# A nanobody against cyanobacterial magnesium chelatase

Target sequence: MVNETFINDPEMRQRLMELNPHSFRRIVGTLLEVNGRGYWETSEENIAQLQELYQVIEDRIEGVSGG

Starting nanobody: EVQLVESGGGLVQPGGSLRLSCAASGRTSSLSLMAWFRQAPGQEREFVAGILIDIGKPLYADSVRGRFTNSRDNSKNTLYLQMNSLRAEDTAVYYCAAVVFTDGPILLGEEDMDYWGQGTLVTVSS

Here is the predicted structure of the unmutated complex.
Amino acid sequence: MVNETFINDPEMRQRLMELNPHSFRRIVGTLLEVNGRGYWETSEENIAQLQELYQVIEDRIEGVSGG
Amino acid sequence: EVQLVESGGGLVQPGGSLRLSCAASGRTSSLSLMAWFRQAPGQEREFVAGILIDIGKPLYADSVRGRFTNSRDNSKNTLYLQMNSLRAEDTAVYYCAAVVFTDGPILLGEEDMDYWGQGTLVTVSS
């Protein structure tokens, strides 16, 4: 079971990114969706980190098309 | 294919408690979310509570947080909703719903659910 501890664990983030970035994107995006609806609460710092992480994963999956 | 069967609805007094169950059968290994929605007369169906199966994270609408607790029995593929401190505004038909695995974020609107149960009526009245 994966919980939100990856938000503050860079080694776990890297491992998840390498193993299955599509699943990782789904998890991060879902957490942001449920937070946006008010169904799950976490710190503003965690939300900012999740938003940044979502973009990093998205760039990884879609590749560096502009860069 | 997944089938969802709710049970446990009934009549309770304000301040009372009730426990709902949703038994899932069929290809339940493909599910990424199980959730409870409710619909009062003349209202749209609204999200109440759920569990993100991949993460094991319980979710709650603001109106029920602190009063309702959901949990899942993995061995029985059953979602439970313990409803405490019930109020008249909790009166509704409660539906179990589920979402099949997707490669994108799980969306939580009524229109995003893949399977629905038939509903169980909860009436909170003095």

The target is magnesium chelatase from Cyanophyceae, possibly just one domain of it. The site centres on a helix running through Arg26, Thr30, Val34 and Arg37, followed by a loop bearing Tyr39 and Trp40. The nanobody approaches with CDR2, CDR3 and some framework residues.

All structures and binding outcomes here are computational estimates, and none has been measured. Numbering runs sequentially along each chain, not by an antibody scheme. Each variant is made from and compared with the parent, the best design so far, and its mutations carry forward only if it becomes the new parent.

## The binder's loops along the central helix

What does I106Y/L107Y, a pair of tyrosines in CDR3, do?

Result: The pair is predicted to weaken binding. In the parent, Ile106 packs on the target's Thr30 and hydrogen-bonds to it through the backbone, while Leu107 rests on the target's Glu33. The rings may be too bulky, but the variant has no reliable pose to show this.

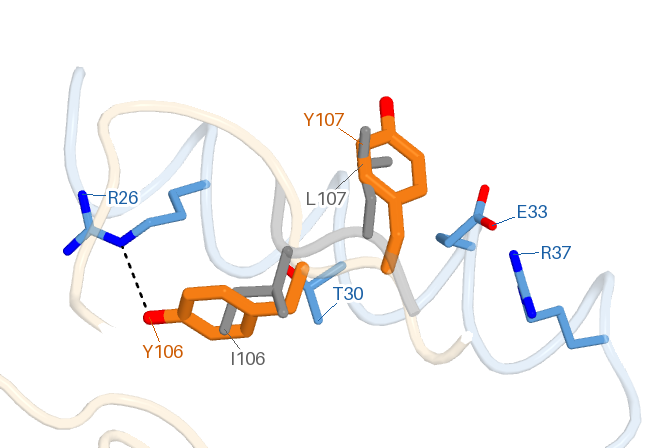
I106Y/L107Y near the target's Arg26, Thr30, Glu33 and Arg37, with old side chains gray, new ones orange and target residues blue. Only one of the repeated predictions is pictured each time, with dashes for its possible hydrogen bonds; only those that persist from model to model count as bonds in the text.

How does D54I in CDR2 fare?

Result: It is predicted to weaken binding. The binder's Asp54 forms a salt bridge with the target's Arg26, which isoleucine cannot do. No dependable pose emerges, but the lost charge pair is a likely cause.

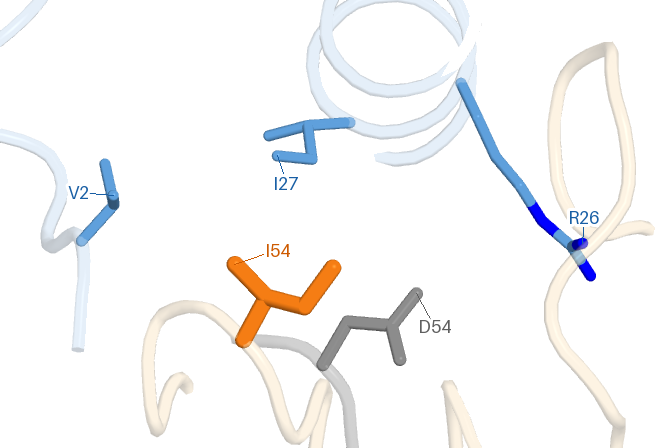
D54I with the target's Val2, Arg26 and Ile27.

What about G104K in CDR3?

Result: Predicted binding is essentially unchanged. Glycine and lysine alike only graze the target's Arg26, so this position seems to have room to spare.

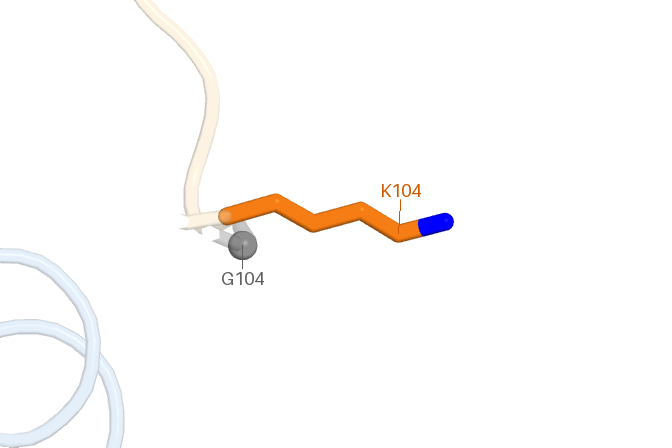
G104K, with no target residue near enough to draw.

What comes of L59E/I106V, in CDR2 and CDR3?

Result: Weaker binding is predicted, and the model cannot place the variant with confidence. Glutamate puts a charge where the binder's Leu59 packs on the target's Val34, and valine shortens the side chain against the target's Thr30. Either could be responsible.

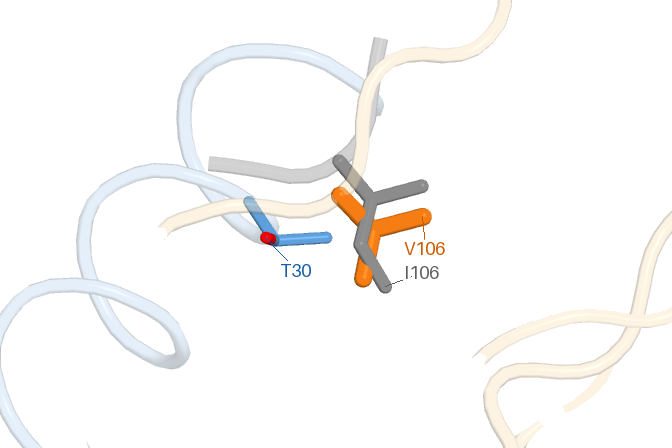
I106V by the target's Thr30, with the variant laid onto the parent's pose.

## CDR2 near Val34 and Trp40, with CDR3 alongside

How does K57V/F101R, one mutation in each loop, compare?

Result: It is predicted to strengthen binding and becomes the parent. The binder's Lys57 forms a salt bridge with the target's Glu4 and packs on Trp40. Valine gives up the bridge but touches both Leu31 and Trp40, a nonpolar patch that plausibly suits an uncharged residue. The binder's Arg101 packs on the target's Arg26 as phenylalanine does, despite their like charges. This variant alone cannot divide the credit.

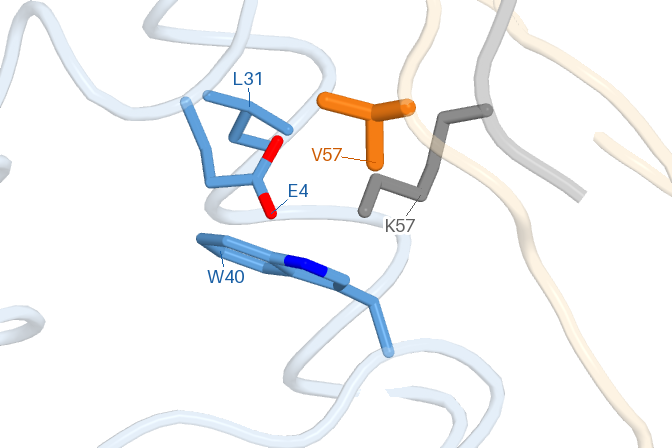
K57V with the target's Glu4, Leu31 and Trp40.

What happens with L52F/I106S, in CDR2 and CDR3?

Result: The pair is predicted to weaken binding greatly, and it yields no trustworthy pose. The binder's Leu52 and Ile106 both pack on the target's Thr30. Enlarging one while making the other small and polar may spoil their shared fit.

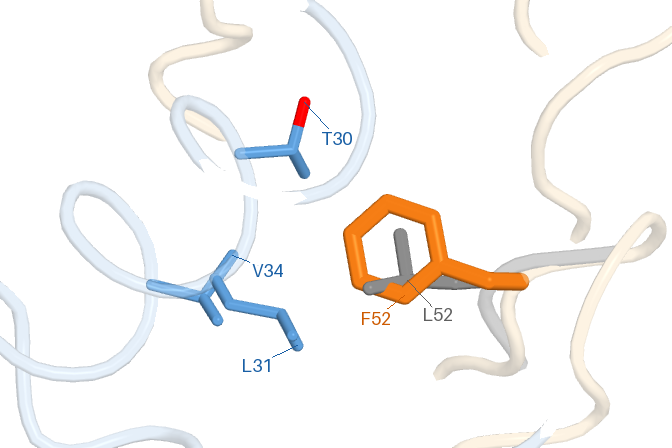
L52F near the target's Thr30, Leu31 and Val34, with the variant laid onto the parent's pose.

What is the effect of two polar side chains, L59T/L107Q?

Result: The variant is predicted to weaken binding. The binder's Leu59 reaches the target's Val34, Tyr39 and Trp40, whereas the shorter threonine misses Trp40. In CDR3, Gln107 only brushes the target's Glu33 and Arg37, where leucine packs on Glu33. Thinner packing at either position could explain the result.

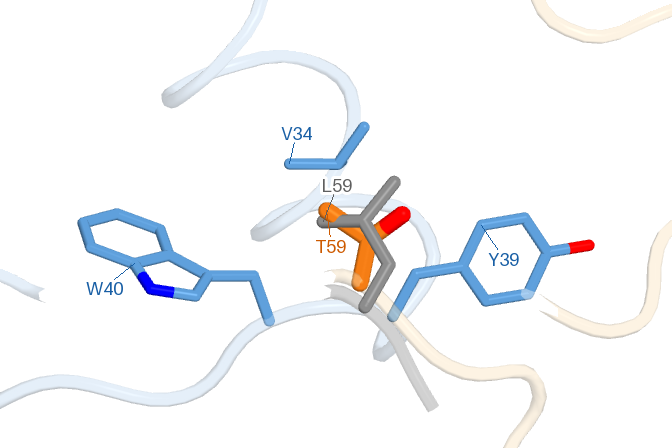
L59T with the target's Val34, Tyr39 and Trp40.

Where does V57T/R101F lead?

Result: Predicted binding stays about level. The binder's Thr57 keeps the contact with the target's Trp40 and trades Leu31 for a hydrogen bond to Glu4. Phe101 hardly reaches the target's Arg26, and Leu59 loses its contact with the target's Tyr39. This variant differs from the start only at position 57 yet matches the parent, suggesting that replacing Lys57 drives the earlier gain.

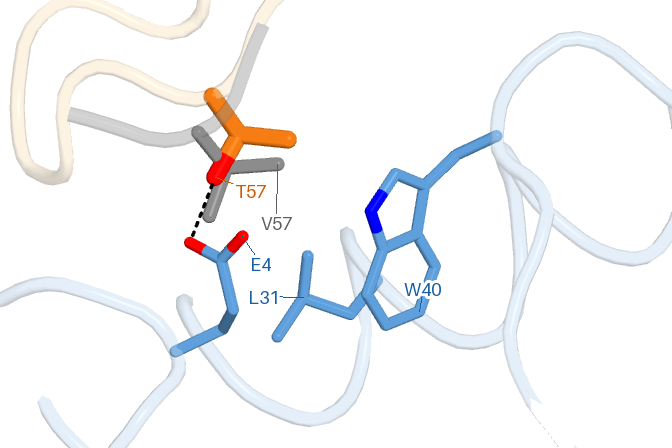
V57T with the target's Glu4, Leu31 and Trp40.

What does the triple mutation V57I/L59K/I106L do?

Result: Much weaker binding is predicted, with no reliable pose. Lysine brings a charge to the binder's contact with the target's Val34, Tyr39 and Trp40, a plausible mismatch. The other two mutations stay nonpolar but alter the shapes facing the target's Leu31 and Thr30, so they may contribute.

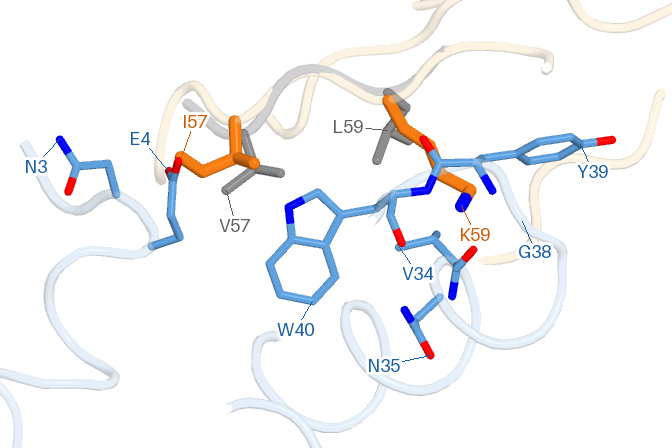
V57I/L59K near the target's Glu4, Val34, Tyr39 and Trp40, with the variant laid onto the parent's pose.

## The flanks at Arg37 and Arg26

How does L108P in CDR3 fare?

Result: Proline is predicted to strengthen binding, and this variant becomes the parent. The binder's Leu108 packs on the target's Val34 and Tyr39, and proline keeps both while adding Arg37. Its compact ring may fit this corner better and may also stiffen the loop.

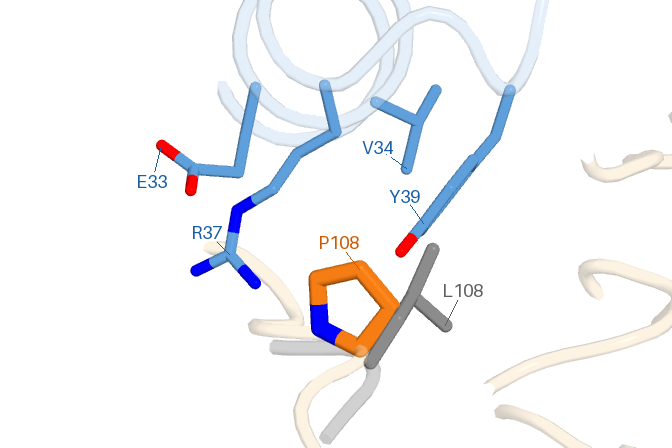
L108P with the target's Glu33, Val34, Arg37 and Tyr39.

What follows from D54E/V57T/L107T, across both loops?

Result: Little changes in predicted binding. The binder's Glu54 keeps the salt bridge to the target's Arg26, and Thr107 still packs on the target's Glu33. Thr57 stays on the target's Trp40, exchanging Asn3 and Leu31 for a hydrogen bond to Glu4. The binder's Leu59 loses its Trp40 contact, and its Arg65 loses a hydrogen bond to the target's Tyr39 backbone.

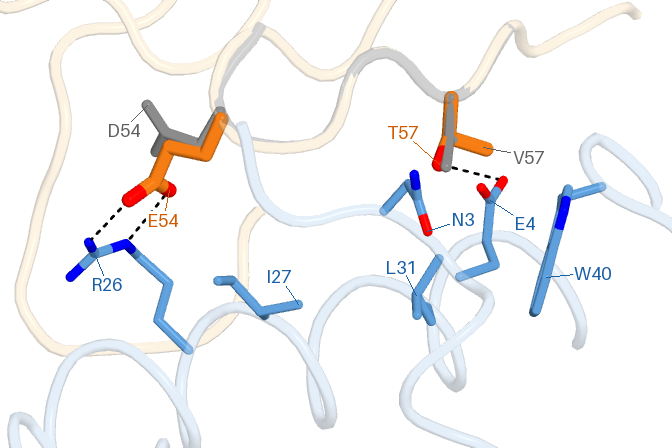
D54E/V57T with the target's Glu4, Arg26, Ile27, Leu31 and Trp40.

What about I55L/G109S, in CDR2 and CDR3?

Result: Together they are predicted to weaken binding. The binder's Leu55 keeps isoleucine's contacts with the target's Ile27 and Leu31 and adds Val2. Ser109 hydrogen-bonds to the target's Arg37, which glycine scarcely touches. The binder's Arg65 loses its bond to the target's Tyr39 backbone, but that also happens in the previous variant, so the contacts do not explain the decline.

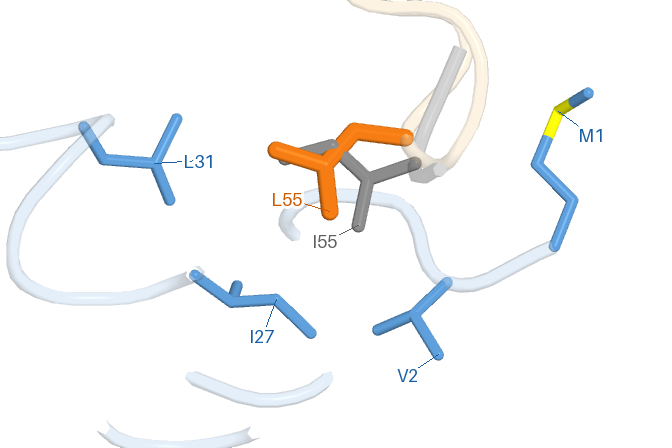
I55L with the target's Met1, Val2, Ile27 and Leu31.

How does D54E/V57T/R101K compare?

Result: This set is predicted to strengthen binding and becomes the parent. The binder's Glu54 holds the bridge to the target's Arg26 and adds packing on Ile27, while Thr57 keeps only Trp40 of valine's target contacts. Lys101 packs on the target's Arg26 without arginine's close approach of like charges. The binder's Leu52, Ile55 and Asp103 also gain contacts with the target's Leu31, Arg15 and His22, respectively. Since D54E/V57T gives no gain alongside L107T, eased repulsion at 101 may be the difference, though R101K is not tested alone.

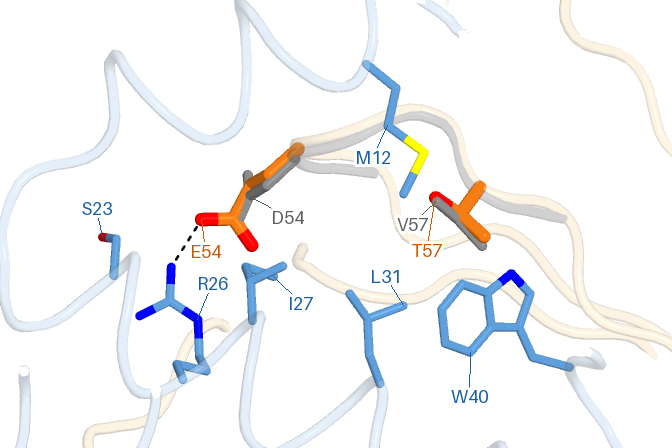
D54E/V57T near the target's Met12, Arg26, Ile27 and Trp40, with the old binder laid onto the new pose.

## Around the Arg26–Arg37 helix

What does S32D/L59M, in CDR1 and CDR2, bring?

Result: It is predicted to weaken binding sharply. The binder's Asp32 forms a salt bridge with the target's Arg26, which serine only skims, and Met59 keeps the target's Val34 but swaps Trp40 for Tyr39. The binder's Glu54 shifts from the target's Ile27 to Leu19, and its Thr102 and Asp103 lose hydrogen bonds to Arg26 and His22. The new bridge may disturb the surrounding network, although methionine could also be at fault.

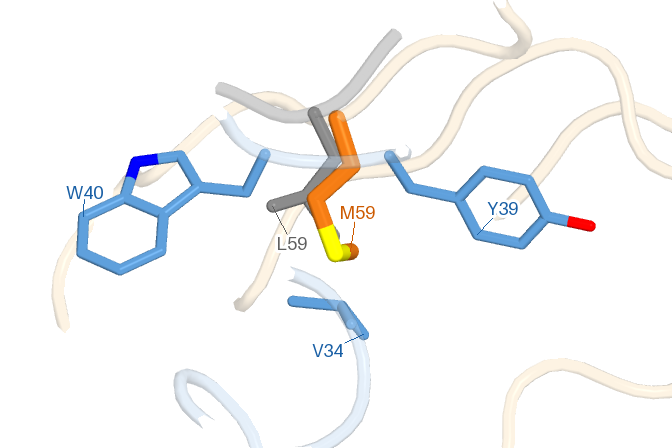
L59M with the target's Val34, Tyr39 and Trp40.

What does L107T do by itself?

Result: It leaves predicted binding much the same. Threonine packs on the target's Glu33 as leucine does, so a large side chain seems unnecessary. Elsewhere, the binder's Ile55 trades the target's Arg15 for Val2 and Asn3, and Thr57 gains a hydrogen bond to the target's Glu4.

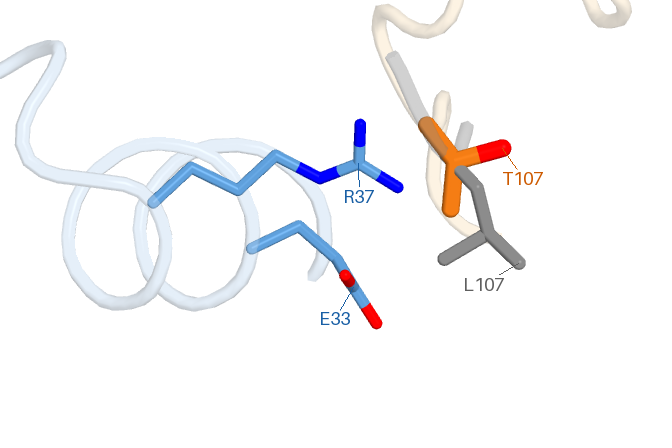
L107T with the target's Glu33 and Arg37.

And I106K by itself?

Result: Binding is predicted to be far weaker. Lysine keeps the backbone hydrogen bond to the target's Thr30 but loses isoleucine's packing on Arg26 and Thr30. The binder's Ile55 also loses the target's Arg15. This single mutation suggests that side-chain fit at 106 matters, and a positive charge near the target's Arg26 may add to the cost.

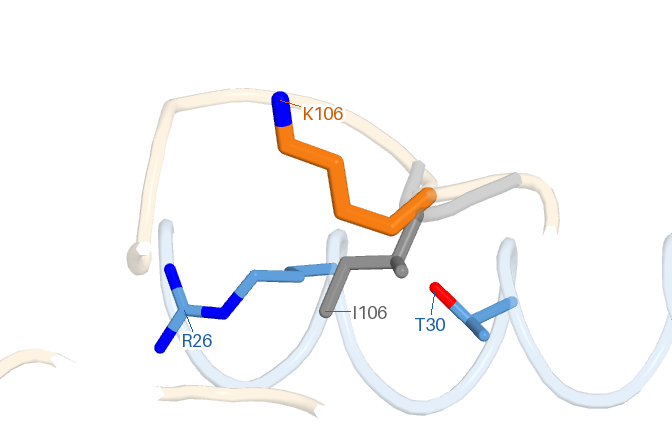
I106K with the target's Arg26 and Thr30.

What comes of charging two CDR3 glycines with G104K/G109D?

Result: The pair is predicted to strengthen binding and becomes the parent. The binder's Asp109 forms a salt bridge with the target's Arg37, which glycine only grazes, while Lys104 makes almost no contact. The binder's Ser32 gains a hydrogen bond to the target's Arg26, and its Asp103 gains a backbone hydrogen bond to Arg25. G104K alone is neutral in the starting design, so Asp109 is the likelier source of the gain.

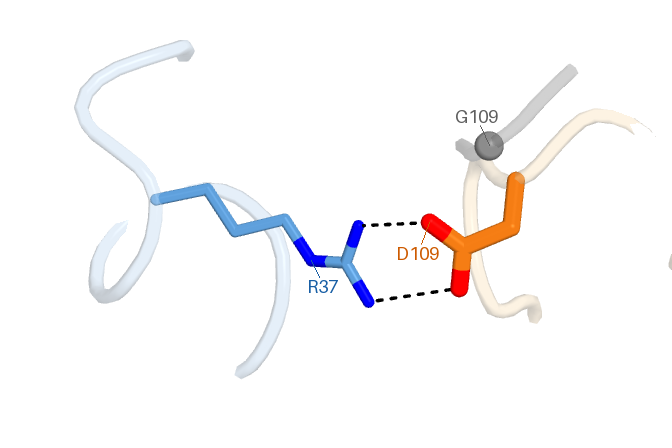
G109D with the target's Arg37.

How does E54Q/L107R, in CDR2 and CDR3, fare?

Result: It is predicted to weaken binding. The binder's Gln54 reduces the salt bridge with the target's Arg26 to a hydrogen bond and packs on Leu19 instead of Ile27. Arg107 gives up leucine's packing, only brushing the target's Glu33 and Arg37. The binder's Ile55, Thr57 and Ile106 lose packing on the target's Leu16, Met12 and Arg26, respectively. Losing the acid fits the D54I result, but either mutation may contribute.

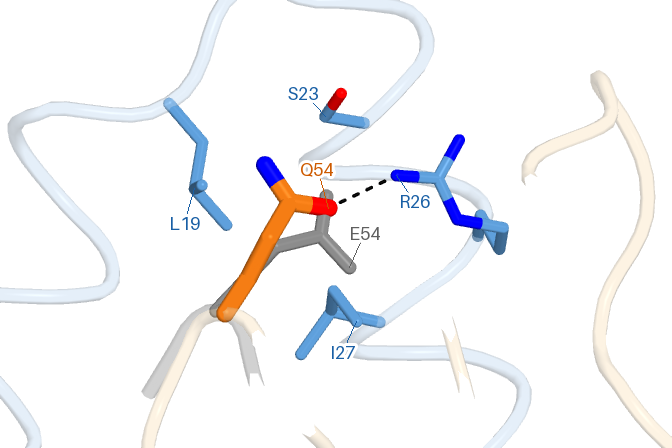
E54Q with the target's Leu19, Ser23, Arg26 and Ile27.

## The whole interface

The best design differs from the start by D54E/K57T/F101K/G104K/L108P/G109D. It is predicted to bind far more strongly than the starting nanobody, and its modelled interface is confident.

Final nanobody: EVQLVESGGGLVQPGGSLRLSCAASGRTSSLSLMAWFRQAPGQEREFVAGILIEIGTPLYADSVRGRFTNSRDNSKNTLYLQMNSLRAEDTAVYYCAAVVKTDKPILPDEEDMDYWGQGTLVTVSS

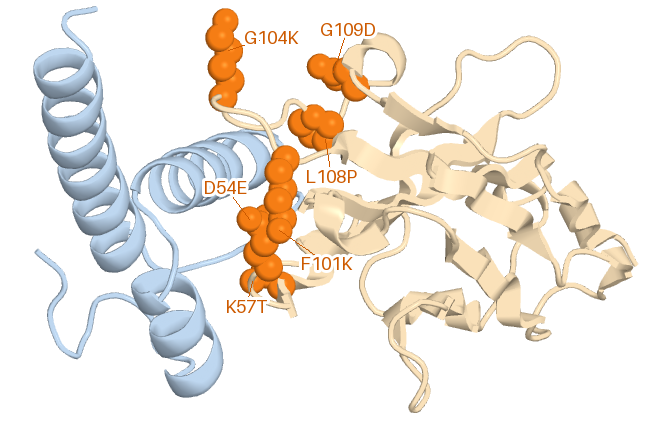
The final complex, with the target pale blue, the binder pale orange and side chains that differ from the start as orange spheres.

What does this target want from a binder?

The predictions favor a nonpolar centre flanked by acids. The binder's Leu52 and Ile106 cover the target's Thr30, Ile55 lies against Ile27 and Leu31, Leu59 meets Val34 and Trp40, and Pro108 sits against Val34, Arg37 and Tyr39. From the framework, Phe47 and Tyr60 hold the target's Tyr39. At the edges, the binder's Glu54, Asp103 and Asp109 pair with the target's Arg26, Arg25 and Arg37.

On the binder, the predictions favor aspartate or glutamate at 54 and a small uncharged residue, valine or threonine, at 57. Lysine at 101 appears acceptable, 104 takes glycine or lysine, and 107 takes leucine or threonine.

They argue against removing the acid at 54 or replacing Ile106 or Leu59. Every variant that does so is predicted to bind more weakly, although only D54I and I106K are tested alone. Nor is an extra polar contact enough: the variants with Asp32 and Ser109 each gain one and still lose predicted binding strength.